The starting design is a nanobody (VHH) that lies against the strands of a galectin from Clupeocephala, with its CDR3 loop making most of the contacts.

Target sequence: MVFTVKDMTFKAGQELTISGKPKSGCSLFSINIGHDADNIALHFNPRFNYKSDSNIIICNSNQGGWGQEQREHSFPFDQDESFKVVFTFNNDQFYIKLPNGTMLSFPNRFGDDGFKHIDVQGDVKVQGIKIK

Starting nanobody: QVQLVESGGGLVQAGGSLRLSCAASGRTDSIDHMGWFRQAPGKEREFVAVVRWSTGSTDYAHSVKGRFTISRDNAKNTVYLQMNSLKPEDTAVYYCAVTLYEPGYIRRFYWGQGTQVTVSS

Folding the sequences together gives this model.
Amino acid sequence: MVFTVKDMTFKAGQELTISGKPKSGCSLFSINIGHDADNIALHFNPRFNYKSDSNIIICNSNQGGWGQEQREHSFPFDQDESFKVVFTFNNDQFYIKLPNGTMLSFPNRFGDDGFKHIDVQGDVKVQGIKIK
Amino acid sequence: QVQLVESGGGLVQAGGSLRLSCAASGRTDSIDHMGWFRQAPGKEREFVAVVRWSTGSTDYAHSVKGRFTISRDNAKNTVYLQMNSLKPEDTAVYYCAVTLYEPGYIRRFYWGQGTQVTVSS
Repeated sequence: MVFTVKDMTFKAGQELTISGKPKSGCSLFSINIGHDADNIALHFNPRFNYKSDSNIIICNSNQGGWGQEQREHSFPFDQDESFKVVFTFNNDQFYIKLPNGTMLSFPNRFGDDGFKHIDVQGDVKVQGIKIK
Repeated sequence: QVQLVESGGGLVQAGGSLRLSCAASGRTDSIDHMGWFRQAPGKEREFVAVVRWSTGSTDYAHSVKGRFTISRDNAKNTVYLQMNSLKPEDTAVYYCAVTLYEPGYIRRFYWGQGTQVTVSS
């Protein structure tokens, strides 16, 4: 399942809030922010169970190939439970507020101040997308 | 474990100035970014200012640009926030924040206990 946001641009200093509910049996899902499907500045990828990964968040970028992934063991997601994740960024960093209040920082490897592509992939019911 | 100790908060009249300090200890050879967030009662914690430790490059929230200046002393693992032209809306608990570089792991913010800044009209 891919849910793509159309006609929205996420600009530096704005807050992007994604609300969703992972489905029963969800293996992983991702929230992707970038310029298009092939140019992703932030791939935010919670994994319940995928290959050797269990209850871990993977973050990465993709520009002509995946960059070096970064891992986070705080895993405040459950199947069949709604979540809210808040993103903001500047030219240097993405800031990610997890559902449990933990705040993460991931480098903005593109260095851009605006992204027009937002999608949600995987077995997740998207409940809301808001930029403010 | 990294530990952060803030100081310099207090009560100040609108238009006044304060200087916050934050010293880091433990794991200081791994500092990636260091800076400040703030939280007013009933509001979300918000970004204020940050310095990239390796380069000294700085970034600021739009609401504080031109009024606040972040600086660092690498030898003391200390960051400062000079706050000028303070407004009542700057009233908040100010939290020192640090991210540490850990290969293969996303950078998590580590927080100080916070220091209260109150700006009276």

All structures and binding outcomes here come from computation, and none has been measured in a laboratory. Residues are numbered sequentially along each chain, not by an antibody scheme.

In CDR3, Gly104 and Ile106 form backbone hydrogen bonds with target Arg71, Arg107 with target Ser105, and Phe109 with target Met103. Binder Arg108, Arg52 and Glu44 form salt bridges with target Glu72, Asp92 and Lys97, respectively. The nanobody's framework aromatics Phe37, Phe47 and Trp111 cover target Tyr95 and Met103. Each variant is made from, and compared with, the best design so far, called the incumbent.

## Variant 1

Q: What do Asp59→Gln and Arg108→Gln do together?

A: The variant ranks lower and is dropped. Binder Asp59 hydrogen-bonds to target Asn90, while binder Arg108 pairs with target Glu72. Glutamine cannot keep that salt bridge, a possible cost, but the variant's placement is too uncertain to tell.

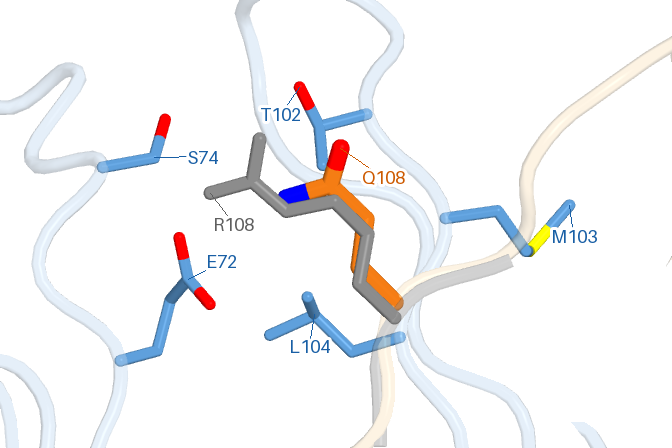
Arg108→Gln, with the old side chain in gray, the new one in orange and target residues, including Glu72 and Thr102, in blue. The close-ups each come from a single predicted structure, whose polar contacts are dashed; a bond that most other predictions lack is treated as absent in the text.

## Variant 2

Q: How does the design fare with His33→Arg and Arg52→Gln?

A: It is a better predicted binder and becomes the incumbent. Binder position 33 turns its hydrogen bond with target Asp92 into a salt bridge and still rests against target Gln93. Binder position 52 gives up its own bridge to that aspartate. The charge may be better delivered from position 33, though neither mutation is tested alone.

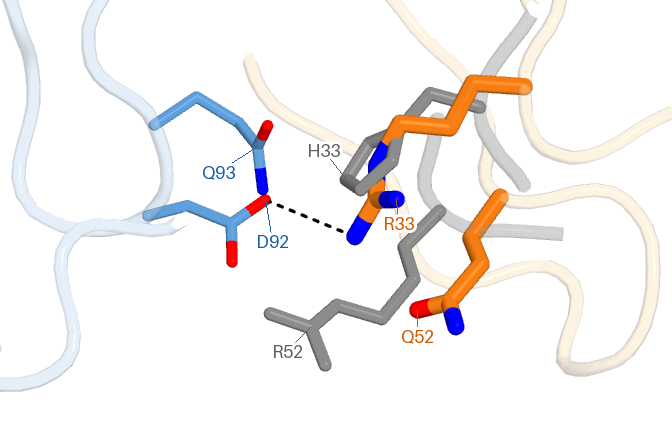
His33→Arg and Arg52→Gln beside target Asp92 and Gln93.

## Variant 3

Q: What about Arg108→Gln by itself?

A: It is predicted to weaken binding greatly, so the arginine stays. That side chain bridges to target Glu72 and lies against target Thr102 and Leu104. No reliable arrangement emerges with glutamine, which suggests that the charge, the reach or both matter.

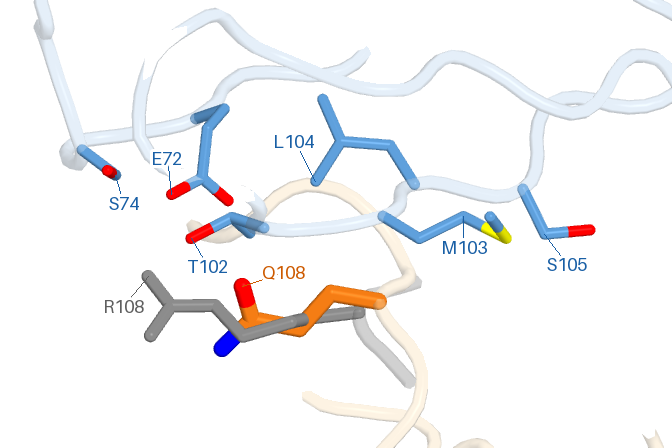
Arg108→Gln overlaid on the incumbent's pose, near target Glu72, Thr102 and Leu104.

## Variant 4

Q: What follows from Arg33→His with Ile106→Asp?

A: The variant ranks far lower and is discarded. Its contacts are unresolved, but the incumbent's Ile106 nestles among target Cys59, Leu104 and Phe106, next to Glu72. Burying a carboxylate there is probably costly, as may be removing the arginine that pairs with target Asp92.

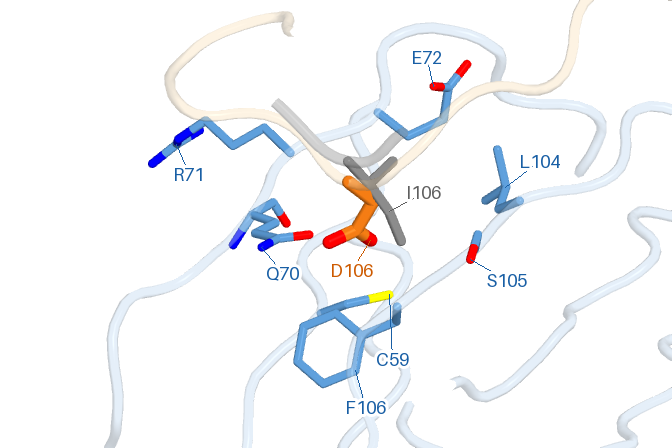
Ile106→Asp overlaid on the incumbent's pose, among target Cys59, Glu72, Leu104 and Phe106.

## Variant 5

Q: How do Gly104→Ile and Tyr105→Lys compare with the incumbent?

A: They make a far poorer predicted binder, with no dependable pose, and are dropped. Binder Gly104 bonds to the backbone of target Arg71, and binder Tyr105 leans on target Arg71 and His73, hydrogen-bonding to the latter. A branched residue may strain the loop, and lysine may repel the arginine.

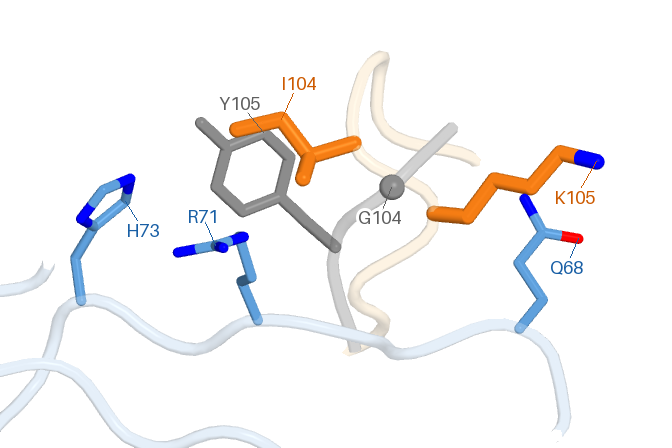
Gly104→Ile and Tyr105→Lys overlaid on the incumbent's pose, near target Arg71 and His73.

## Variant 6

Q: What comes of Ser57→Arg, Glu102→Arg and Phe109→Ile?

A: They are expected to enhance affinity, and all are carried forward. Binder position 102, previously unengaged, gains a salt bridge with target Glu72, while position 57 still has no lasting contact. Binder Ile109 keeps target Tyr95 and Met103, including the backbone bond, but releases target Leu104 and Ser105.

Elsewhere, binder Phe37 reaches target Tyr95, binder Ile106 leaves target Ser105, and the hydrogen bonds to target Asn90 and His73 disappear. The gain could reflect charge, fit or both.

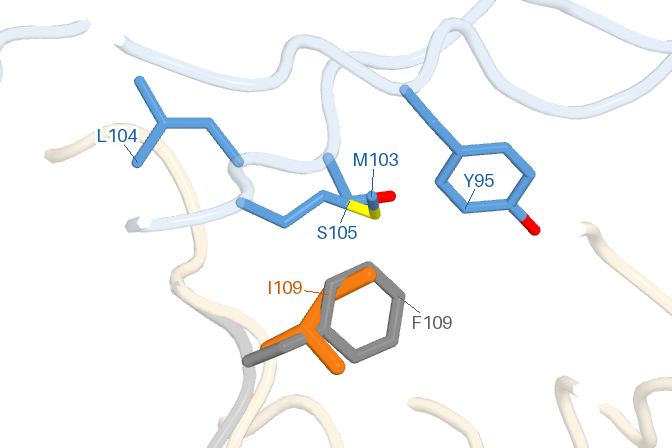
Phe109→Ile beside target Tyr95, Met103, Leu104 and Ser105.

## Variant 7

Q: Where do Gly104→Asp, Tyr105→Ala and Ile109→Pro leave the design?

A: It is predicted to bind far worse, and the incumbent stands. The new contacts are unknown, but proline lacks the amide hydrogen that backbone pairing with target Met103 may need. Alanine also removes the ring beside target His73, and aspartate replaces the flexible glycine.

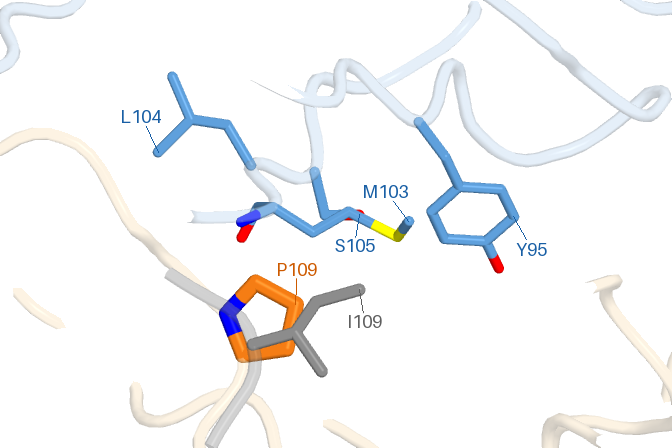
Ile109→Pro overlaid on the incumbent's pose, near target Tyr95 and Met103.

## Variant 8

Q: What does Gly104→Tyr do alone?

A: It is expected to reduce affinity sharply, so glycine remains. The variant cannot be placed with confidence. Bonding to the backbone of target Arg71 may require a bend or a close approach that a side chain prevents.

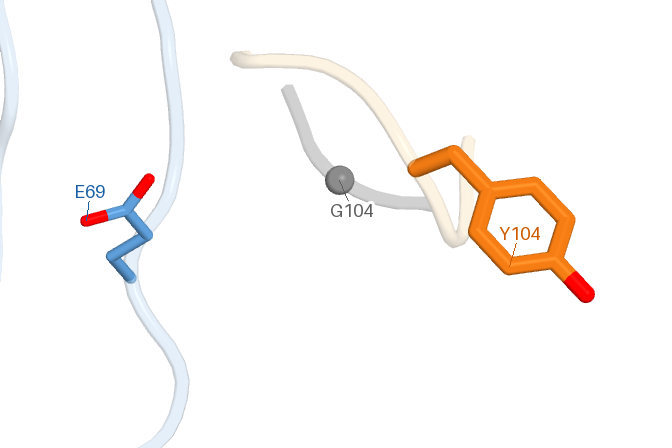
Gly104→Tyr overlaid on the incumbent's pose, near target Glu69.

## Variant 9

Q: How do Arg102→Lys, Tyr105→His and Arg107→His fare?

A: The variant ranks higher and takes over as incumbent. Binder position 102 loses its bridge to target Glu72, binder His105 only grazes target Gln70, Arg71 and His73, and binder His107 retains the backbone bond to target Ser105. These thinner contacts do not explain the gain.

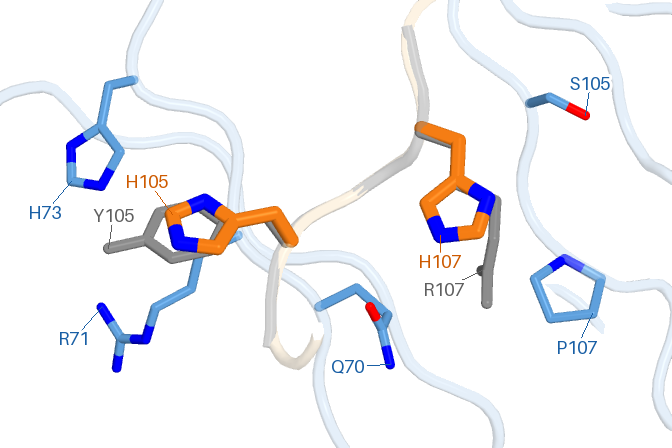
Arg107→His and Tyr105→His with target Arg71, His73 and Ser105.

## Variant 10

Q: What happens with Asp29→Ser, His107→Arg and Ile109→Phe?

A: The result is a much poorer predicted binder and is set aside. In the incumbent, Asp29 has no stable partner, while His107 and Ile109 pair with the target's backbone. The variant has no trustworthy pose, although both restored residues were accommodated earlier, so their effect may depend on the surrounding loop.

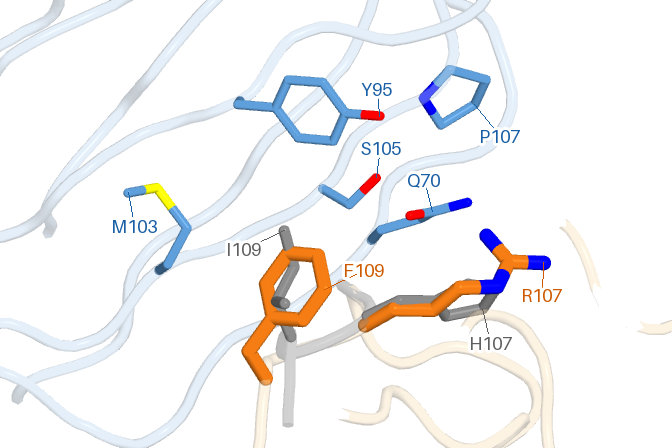
Ile109→Phe and His107→Arg with target Tyr95, Met103 and Ser105.

## Variant 11

Q: What is the effect of Arg33→Thr, Thr99→Arg and Ile106→Leu?

A: They are predicted to weaken binding markedly, and none is kept. With the pose uncertain, several causes are plausible. Threonine cannot form the salt bridge to target Asp92, arginine adds bulk where binder Thr99 just brushes target Ser105, and leucine branches differently beside target Cys59 and Leu104.

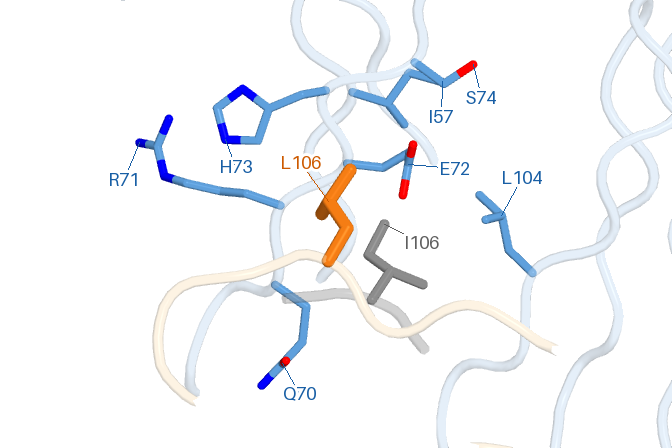
Ile106→Leu overlaid on the incumbent's pose, near target Ile57, Arg71, Glu72 and Leu104.

## Variant 12

Q: How does the design respond to Arg33→Tyr, Thr99→Leu and Ile109→Leu?

A: It ranks far lower, leaving the incumbent in place. No clear complex emerges. Tyrosine removes the charge facing target Asp92, and the leucines may fit poorly around target Met103 and Ser105, but these effects cannot be separated.

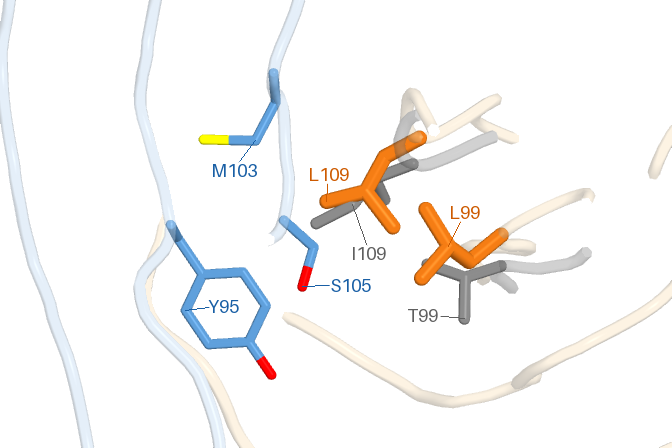
Ile109→Leu and Thr99→Leu with target Tyr95, Met103 and Ser105.

## Variant 13

Q: What do Gly104→Trp and Ile109→Asp bring?

A: The variant is predicted to bind much worse and is rejected. Its placement is unresolved. Tryptophan probably disturbs the backbone approach to target Arg71, while aspartate would put a charge against the largely nonpolar target Tyr95 and Met103.

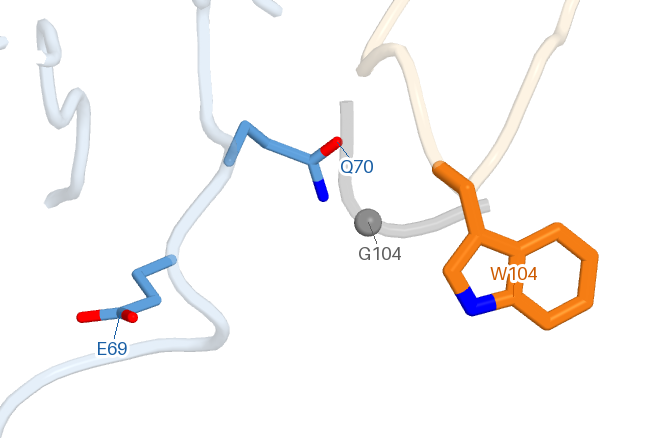
Gly104→Trp overlaid on the incumbent's pose, near target Glu69 and Gln70.

## Variant 14

Q: What about His105→Tyr, Ile106→Phe and Arg108→Pro?

A: Together they are expected to reduce affinity greatly, and they are dropped. Although the new contacts cannot be read, proline cannot bridge to target Glu72 and may distort the loop. Phenylalanine may also be too large for the space beside target Cys59 and Leu104.

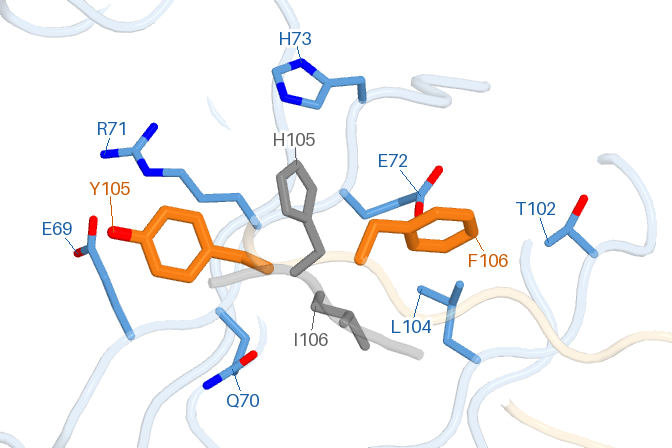
Ile106→Phe and His105→Tyr overlaid on the incumbent's pose, near target Arg71, His73 and Leu104.

## Variant 15

Q: What does Ile109→Phe do on its own?

A: It gives a far poorer predicted binder, so isoleucine stays against target Tyr95, Met103 and Ser105. The variant finds no convincing pose. Since phenylalanine occupies this site in the starting design, the preference for a smaller side chain seems to depend on the mutations acquired since.

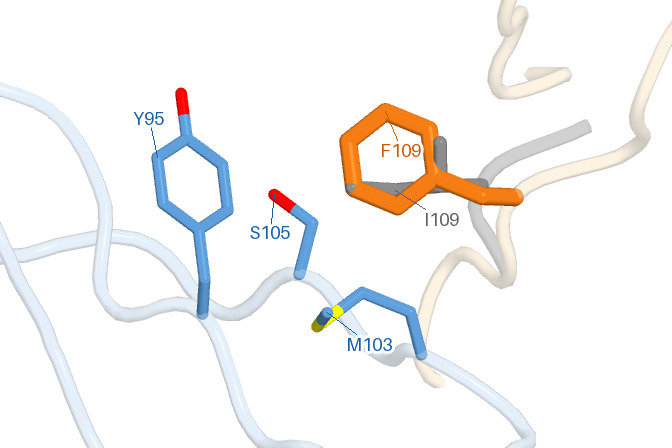
Ile109→Phe beside target Tyr95, Met103 and Ser105.

## Variant 16

Q: How does Asp59→Thr fare?

A: It is predicted to strengthen binding and joins the incumbent. The aspartate only skims target Asn90, Asn91 and Asp92, whereas threonine settles against Asn90 and Asp92. A small neutral side chain plausibly approaches this target loop without being repelled by its negative charge.

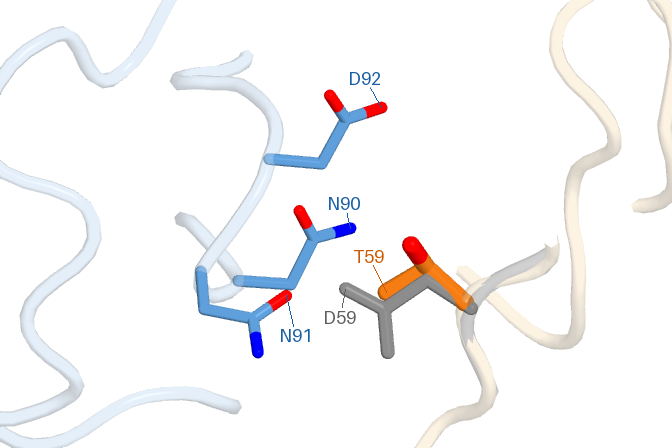
Asp59→Thr beside target Asn90, Asn91 and Asp92.

## Variant 17

Q: What results from Val50→Leu, Gly104→Pro and Arg108→Lys?

A: The variant ranks far lower and is not kept. Binder positions 104 and 106 both lose their backbone bonds to target Arg71, and binder Ile106 leaves target Cys59 and Gln70. Binder Lys108 hardly reaches target Glu72, and binder Leu50 remains marginal, like the valine.

New contacts from binder His107 to target Glu72, and from binder Arg33 to target Asp92, do not compensate. Proline may bend the loop away, and lysine may be too short to replace arginine.

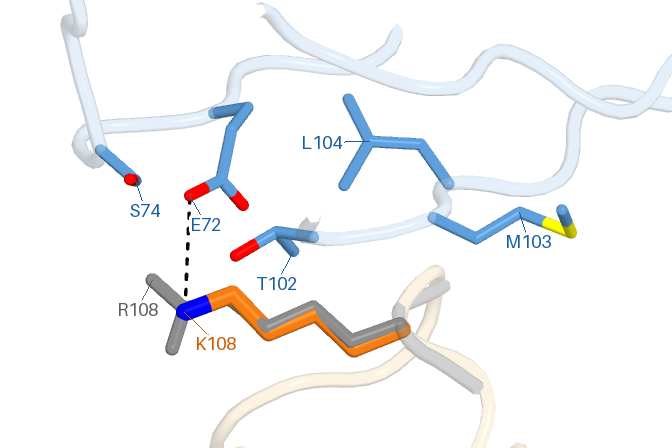
Arg108→Lys near target Glu72, Thr102 and Leu104.

## Variant 18

Q: What happens with Arg33→Tyr and Arg108→Tyr?

A: The design is predicted to bind far worse, and the incumbent holds. The variant's pose is unreliable, but the likely cost is losing the salt bridges to target Asp92 and Glu72, which neutral rings cannot form.

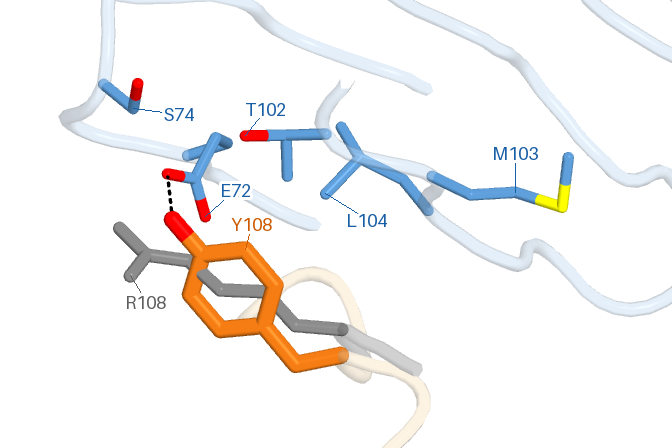
Arg108→Tyr near target Glu72, Thr102 and Leu104.

## What the predictions favor

The best design is variant 16, which ranks far higher than the start and has a confidently modelled interface. It carries His33→Arg, Arg52→Gln, Ser57→Arg, Asp59→Thr, Glu102→Lys, Tyr105→His, Arg107→His and Phe109→Ile.

Final nanobody: QVQLVESGGGLVQAGGSLRLSCAASGRTDSIDRMGWFRQAPGKEREFVAVVQWSTGRTTYAHSVKGRFTISRDNAKNTVYLQMNSLKPEDTAVYYCAVTLYKPGHIHRIYWGQGTQVTVSS

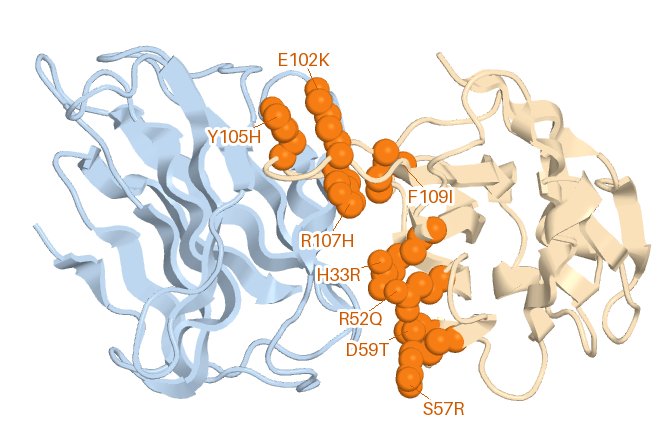
The final complex, with the target in pale blue, the binder in pale orange and side chains that differ from the start as orange spheres.

The predictions favor a CDR3 whose backbone pairs with target Arg71, Met103 and Ser105. In this binder, that goes with glycine at 104 and compact, branched hydrophobic residues at 106 and 109, the first facing target Cys59 and Leu104, the second target Tyr95 and Met103. Framework Phe37, Phe47 and Trp111 complete the nonpolar cover, and framework Glu44 pairs with target Lys97, though none of these four was varied.

Around that core, the predictions favor binder arginines at 33 and 108, facing target Asp92 and Glu72, and a small neutral threonine at binder position 59. Single mutations support the choices at 59, 104, 108 and 109, while those at 33 and 106 rest on contacts and combined changes. The binder changes to avoid are replacing Gly104, removing either key arginine, putting proline in the paired stretch, and placing acidic or bulky aromatic residues at 106 or 109 of the final loop.